# Minibinder side chains against a dioxygenase beta subunit

Target, an aromatic-ring-hydroxylating dioxygenase subunit beta from Sphingomonadaceae: MNDQMAQRVDRFNALYGFYIDEKLEKWSSLFSEQCEYRITSKQNELTGLPAGFLFFESRDAMDDRVASLLHSNIYPEMALRHINAPCIITEITDGVIHASSNFVVFETRSQSDVFPYAAGRYIDELIENRDSGFEIRKRVCVIDNDIVRTLMAMPL

Starting minibinder, 92 residues: MKKKKKKKKRRIFNEAYEEEILYLMIIAKKKGKKVSKEEAWKLLDEIIDLAEEVLENGEDPQEVVEYLVKKHGYKKDHVRNLLYQALYILLR

A model of the two together, with the target as the first chain:
């Protein structure tokens, strides 16, 4: 029974959402220095092909993406809102917590209504640490969207 | 008409890669280089051509990434992002 661990993971996911929505410059600090972050689709994951929307293997690569977003015209005109469901812990082995949680992200642009940006789930490998409670070693964002006309600019 | 088909494919990639081109220019600036938008699009054209070779000839995507990193000096994650995105677009 991992109820206490799941509650800690849920609080960490709330912090993640707060950082990515409100403090984008802090987003990468929640990851291990060497990590795996990627956004892919459900259909693409089923094929196993090396294709997808966004891939980072390090905190440094994430920081480069954040810098790009902060210099773009899109970021100031756009607000994201992450909503995360309670996680399921699937396994804890060798100090790694395997968890999954559903998410939905809404977007609001200046002078516009709220629209869905993405919905899907995180598939995670987390490592405990003293400062933030966890580091993300791996986060795969599997979105339900099958067709993308433009690549997603914003992280999930 | 191959010209017409190729022009339509490039328009799809242009729409998909708009933000990635800006991203490449910013990364180049961090390295002390000034890369024009035209130069960034030339890299994208090369990546699209190599992605087509991966699909047509069965080239190893990892070897293509390593080649592009060595040739252009961009970080591995950035080149891989572009190549895998190109593969995604071509497969759809």
């Amino acid at each position: 029974m991992n109820d206490q661990m799941a509650q800690r993971v849920d609080r960490f996911n709330a912090l993640y959402g707060f950082y990515i929505d409100e403090k984008l410059e802090k987003w990468s600090s929640l990851f291990s220095e060497q990590c795996e972050y990627r956004i892919t689709s459900k259909q693409n994951e089923l094929t196993g092909l090396p294709a997808g929307f966004l891939f980072f293997e390090s905190r440094d690569a994430m920081d480069d993406r954040v810098a790009s977003l902060l210099h773009s015209n899109i970021y100031p005109e756009m607000a994201l809102r992450h909503i995360n469901a309670p996680c399921i812990i699937t396994e804890i082995t060798d100090g790694v917590i395997h968890a999954s949680s559903n998410f939905v992200v809404f977007e609001t642009r200046s002078q516009s209504d709220v629209f869905p940006y993405a919905a899907g789930r995180y598939i995670d490998e987390l490592i405990e640490n003293r400062d933030s409670g966890f580091e993300i070693r791996k986060r795969v964002c599997v979105i339900d969207n099958d067709i993308v006309r433009t690549l997603m600019a914003m992280p999930l | 008409m191959k010209k017409k088909k190729k022009k339509k494919k490039r328009r799809i990639f242009n729409e998909a890669y708009e933000e990635e081109i800006l991203y490449l220019m910013i990364i180049a600036k961090k390295k002390g280089k000034k890369v024009s938008k035209e130069e960034a699009w030339k890299l994208l054209d090369e990546i699209i051509d190599l992605a087509e070779e991966v699909l047509e000839n069965g080239e190893d995507p990892q070897e293509v990434v390593e080649y592009l990193v060595k040739k252009h000096g961009y970080k591995k994650d950035h080149v891989r992002n572009l190549l895998y995105q190109a593969l995604y677009i071509l497969l759809r």

The site comprised a target helix bearing D64, R65 and S68, a strand from F53 to F55, and loops around P50, I74 and L151. Binder helix 1 lay against the target helix and the I74 and L151 loops, while helix 4 followed the strand.

All structures and effects on binding came from a prediction model's assessment of the interface, and none was measured. Each variant was compared with its parent, the best design up to that point.

## Helix 1 and the contacts near target L151

The first substitution was Y17F, at a tyrosine that rested against target L151. Predicted binding was unchanged. Phenylalanine kept the contact, suggesting that the hydroxyl contributed little.

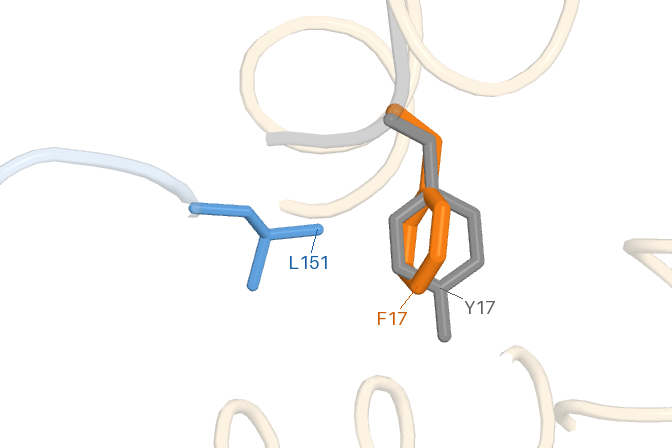
Y17F beside target L151, with the old side chain in gray, the new one in orange and target residues in blue. The close-ups each come from a single predicted structure, whose polar contacts are dashed; a bond that most other predictions lack is treated as absent in the text.

E19F replaced a glutamate that touched target I74. Predicted affinity held level. The ring reached target R65, S68, L69 and A153 as well as I74, so a wider contact surface did not by itself bring a gain.

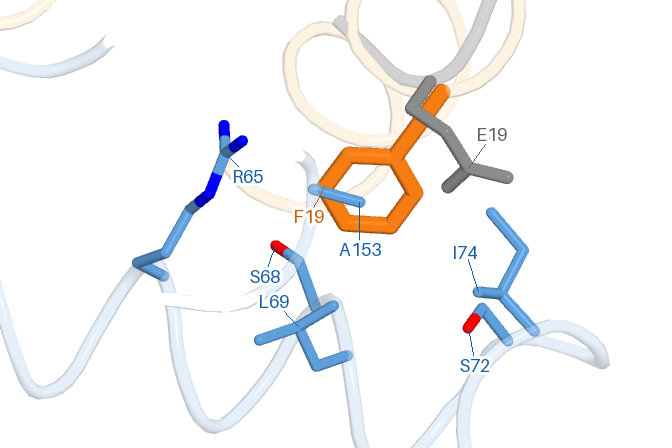
E19F with target R65, S68, L69, I74 and A153.

A16L+Q85A altered two helices. Binder A16 had grazed target R149 and L151, while Q85 had hydrogen-bonded to the target F53 backbone and packed against F53 and L151. The variant was comparable by the score. L16 remained peripheral, and A85 touched F53 and formed a backbone hydrogen bond with target G52. The separate effects could not be distinguished.

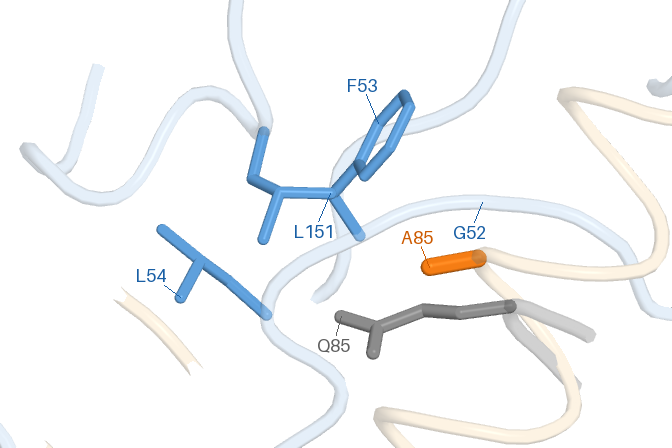
Q85A with target G52, F53, L54 and L151.

K30R exchanged a lysine that formed a salt bridge with target D64. Predicted binding stayed about the same. Arginine lay against target A67, and binder K31 took over the bridge, which may have offset the loss.

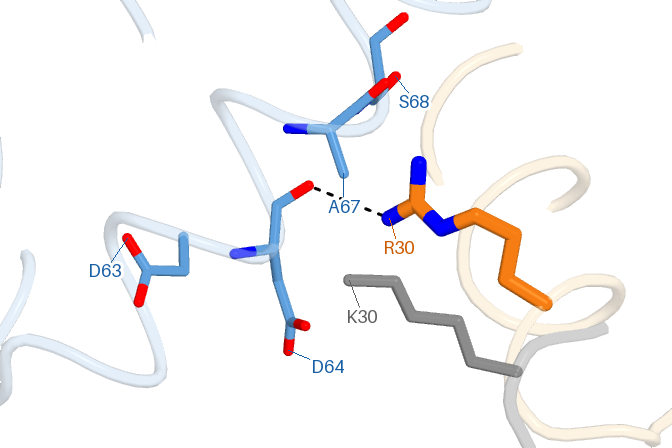
K30R with target D64, A67 and S68.

## Helix 4 and the edges of the interface

K75N removed another salt bridge to target D64, this one from a binder loop. Predicted affinity was unaffected. Asparagine found no stable partner, so the bridge appeared dispensable in this parent.

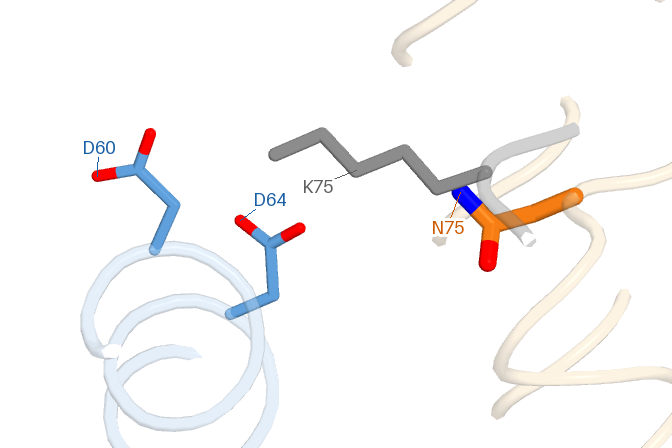
K75N near target D60 and D64.

N81R changed a helix 4 asparagine that packed against target L54 and F55 and hydrogen-bonded to the F55 backbone. Predicted binding was reduced, and the complex could not be modelled with confidence. A short amide can pair neatly with the edge of a strand, whereas the long, charged arginine probably did not fit.

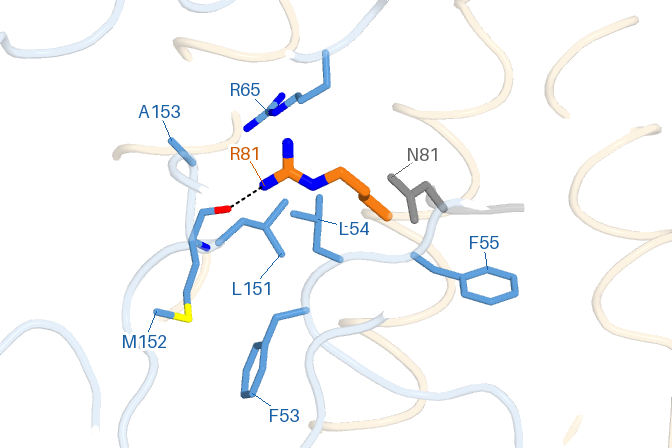
N81R with target F53, L54, F55 and R65.

A16M lengthened the alanine at the fringe of target R149 and L151. Predicted affinity did not shift. Methionine packed against target T150 and L151, showing that there was room for a larger nonpolar group.

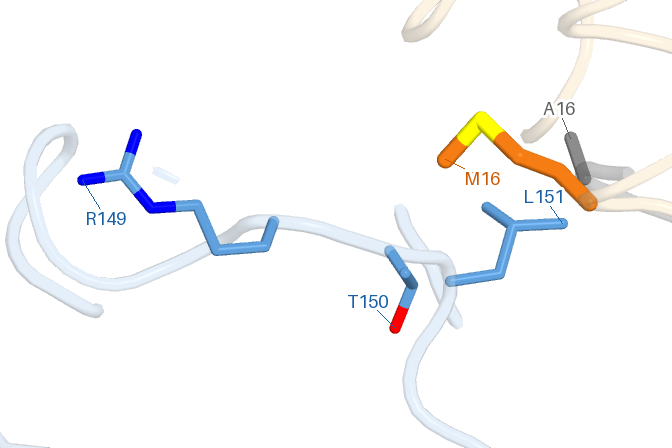
A16M with target R149, T150 and L151.

P61E replaced a helix 3 proline that touched target P50. The variant was equivalent by the score. Glutamate preserved the contact, which apparently did not depend on the proline ring.

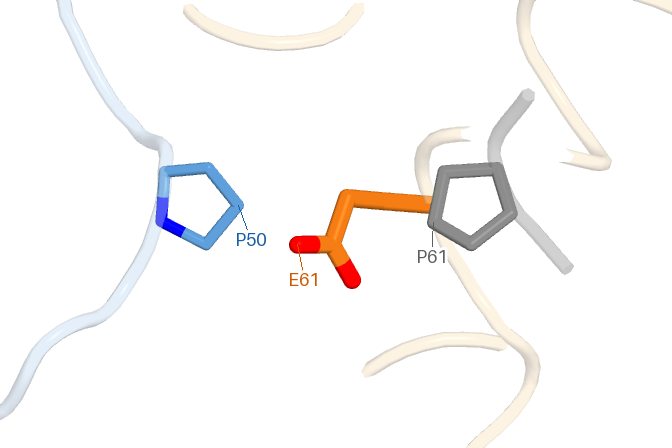
P61E beside target P50.

Y84E substituted a tyrosine lying across target P50, A51 and F55. Predicted affinity fell, and no reliable binding arrangement emerged. A carboxylate is costly to strip of water, and this largely nonpolar patch probably offered little in return.

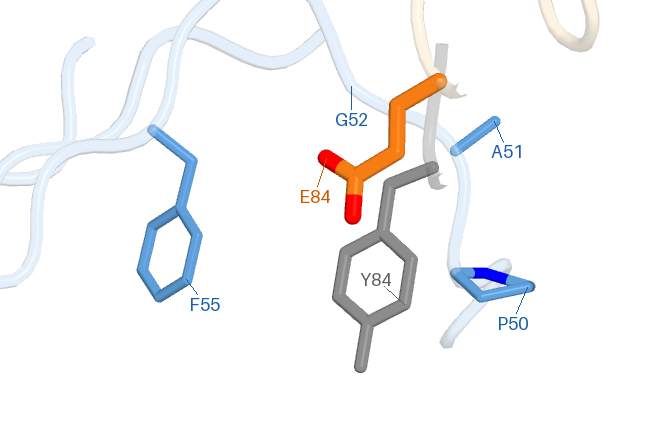
Y84E with target P50, A51, G52 and F55.

R92Q neutralized the binder's C-terminal side chain, which only brushed target D146. Predicted binding was unchanged. Glutamine made similarly marginal contact with target D146 and I147, so the charge seemed unimportant. The starting design was still the parent.

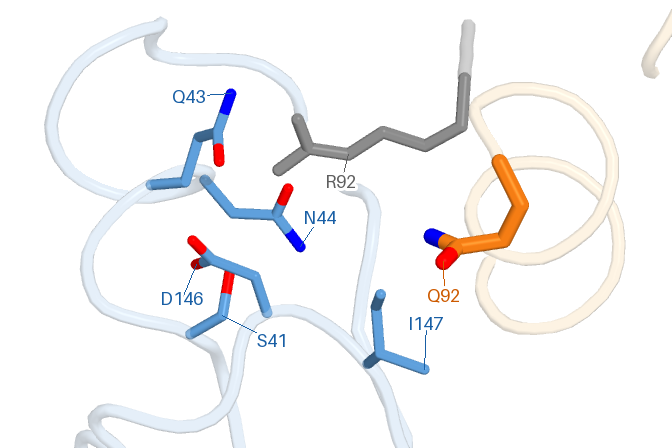
R92Q near target N44, D146 and I147.

## Helix 1 along the target helix and loops

Y23F removed the hydroxyl from a ring that packed against target D64, R65 and S68. Predicted affinity increased, and this variant became the parent. F23 kept R65 and S68, left D64, and reached target L69, S72, I74 and A153. Without a polar tip to satisfy, the ring could probably settle into more hydrophobic surroundings.

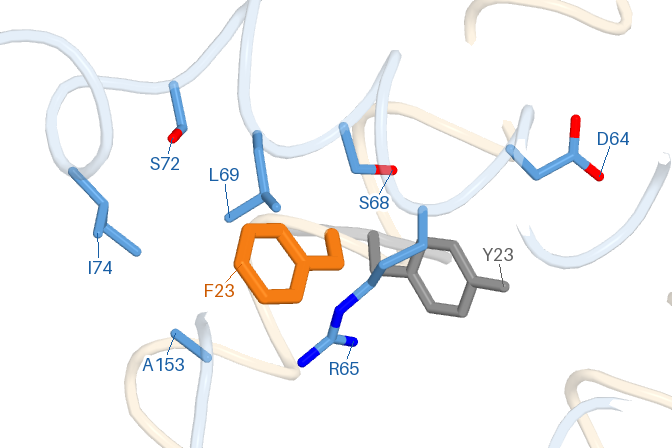
Y23F with target D64, R65, S68, L69, I74 and A153.

Y17I put a branched aliphatic side chain in place of the ring on target L151. The variant was inferior by the score. Isoleucine still touched L151, but binder F23 lost target L69 and A153, and binder Y88 lost target A51. Since phenylalanine had been tolerated, ring shape may have helped to seat the binder.

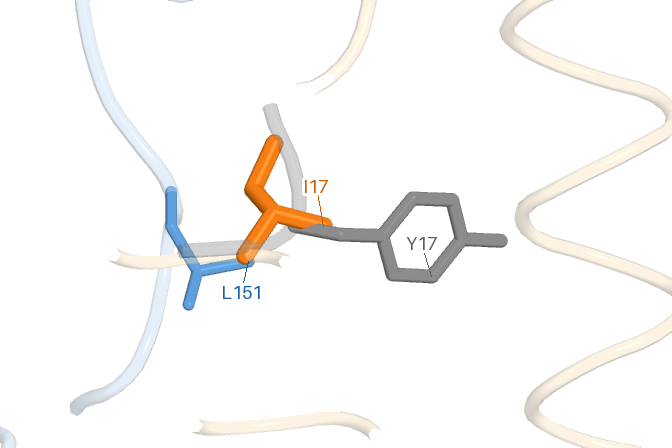
Y17I beside target L151.

A16E placed a charge at the alanine that skirted target R149, T150 and L151. Predicted affinity decreased. Glutamate made only faint contact with T150 and L151 and no salt bridge to R149, while binder F23 lost target I74. Given the tolerance for nonpolar residues here, an unpaired charge was a plausible cause.

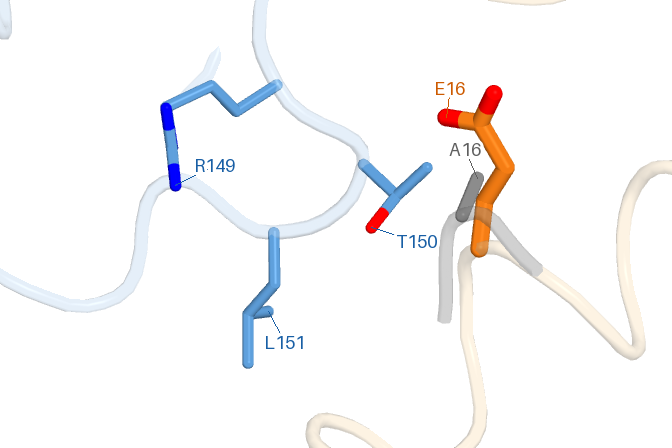
A16E with target R149, T150 and L151.

K30R was tried again, now in the Y23F parent, where the lysine rested on target A67. Predicted binding was improved, and the substitution was carried forward. Arginine kept A67 and added a hydrogen bond to target H71, probably through its longer reach. A substitution that had been neutral could thus help in another background.

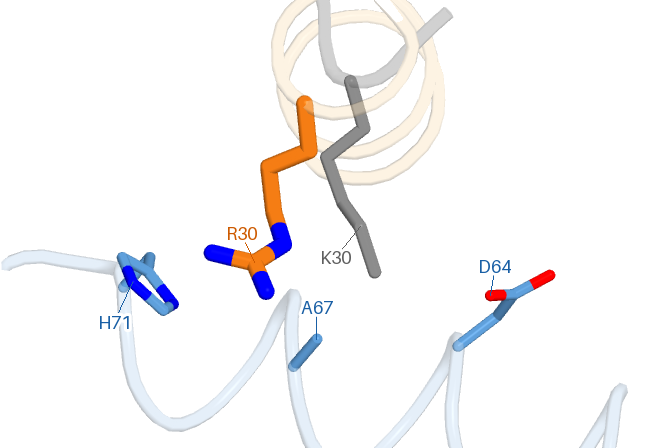
K30R with target D64, A67 and H71.

I26F enlarged a side chain that touched target S68, H71 and S72. Predicted affinity rose, making this the new parent. Phenylalanine retained all three contacts and added target A67, suggesting that a flat ring covered the helix surface better. The gain came even though binder R30 lost its bond to H71 and binder F23 shifted from target L69 and A153 back toward D64.

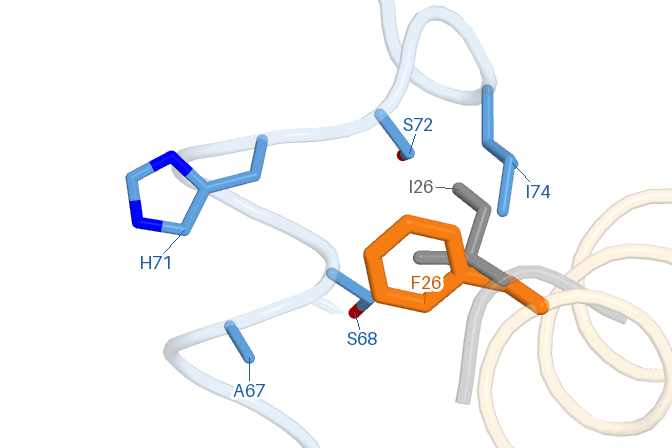
I26F with target A67, S68, H71 and S72.

Y17R replaced the ring against target L151 with a flexible cation. Predicted binding was reduced. Arginine scarcely reached L151, and although binder E19 and E20 moved onto that leucine, binder Q85 left it and Y88 lost a hydrogen bond to the target V148 backbone. As with isoleucine, losing the ring seemed to disturb packing elsewhere.

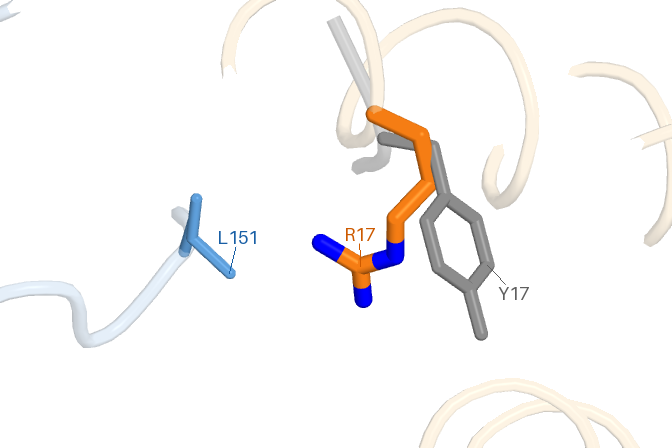
Y17R near target L151.

## Helix 4 and the L151 loop

H78F changed a histidine that packed against target A61 and D64 and hydrogen-bonded to D64. Predicted affinity fell. Phenylalanine held no lasting contact, and the salt bridge from binder K75 to D64 also disappeared. Because that bridge had been dispensable earlier, the likelier cause was the loss of histidine's own contacts, including a hydrogen bond that phenylalanine cannot make.

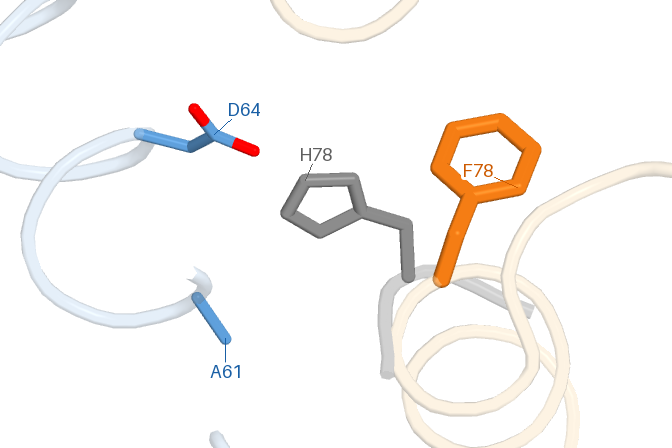
H78F with target A61 and D64.

A16F+Y84N combined substitutions in helices 1 and 4. Binder A16 had lightly touched target L151, while Y84 had packed against target P50 and F55 and shared a backbone hydrogen bond with G52. The variant was superior by the score and was kept. F16 packed against target T150 and L151, as binder Y17 and Q85 withdrew from L151 and binder E15 gained a salt bridge to target R149. N84 retained the P50 contact and the G52 bond, and added a hydrogen bond to the P50 backbone. Either substitution could have supplied the gain, but position 84 evidently did not require a ring in this background.

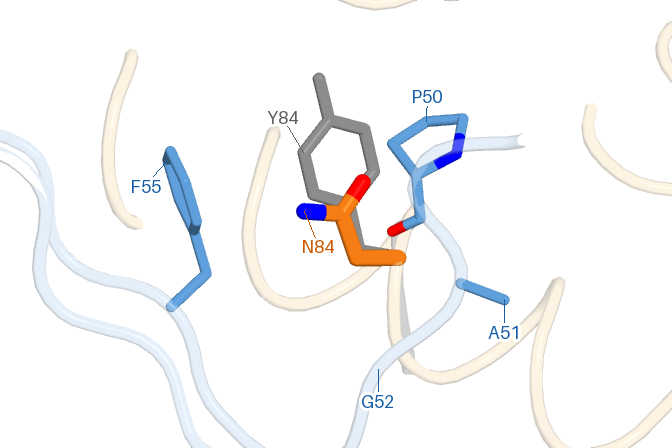
Y84N with target P50, A51, G52 and F55.

## The interface as a whole

That variant was the best overall, carrying A16F+Y23F+I26F+K30R+Y84N. Its predicted binding was far better than that of the starting design, and its interface was modelled with confidence.

Final design: MKKKKKKKKRRIFNEFYEEEILFLMFIAKRKGKKVSKEEAWKLLDEIIDLAEEVLENGEDPQEVVEYLVKKHGYKKDHVRNLLNQALYILLR

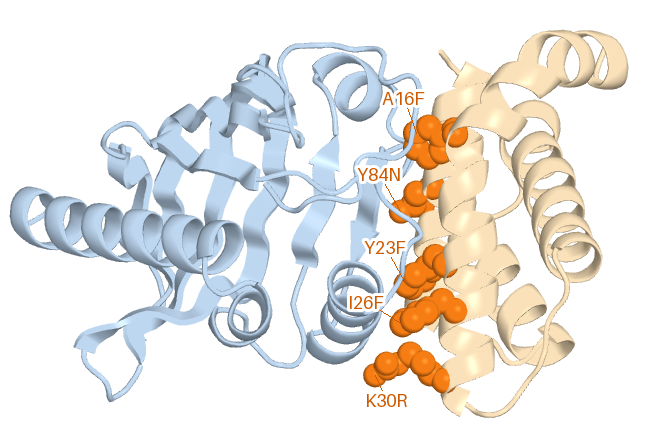
The final complex, with the target in pale blue, the binder in pale orange and side chains that differ from the start as orange spheres.

On binder helix 1, the predictions favored phenylalanines at 23 and 26, covering the target helix around S68. They preferred an aromatic residue at 17 to isoleucine or arginine, although Y17 no longer touched target L151 once F16 lay there. Position 16 accepted nonpolar side chains. Arginine at 30 helped in one background, but its hydrogen bond did not persist.

On helix 4, the predictions favored compact polar residues with specific partners: H78 for target D64, and N81 for the target F55 backbone. Position 84 suited a neutral side chain, either tyrosine or, together with F16, asparagine. Binder Y88 also packed against target A51, F53 and V148, but alternatives were not tested. Positions 19, 61, 75 and 92 each tolerated the one replacement tried.

The substitutions to avoid, by these predictions, were glutamate at 16 or 84, a long cation at 81, and a nonpolar ring in place of the hydrogen-bonding histidine at 78.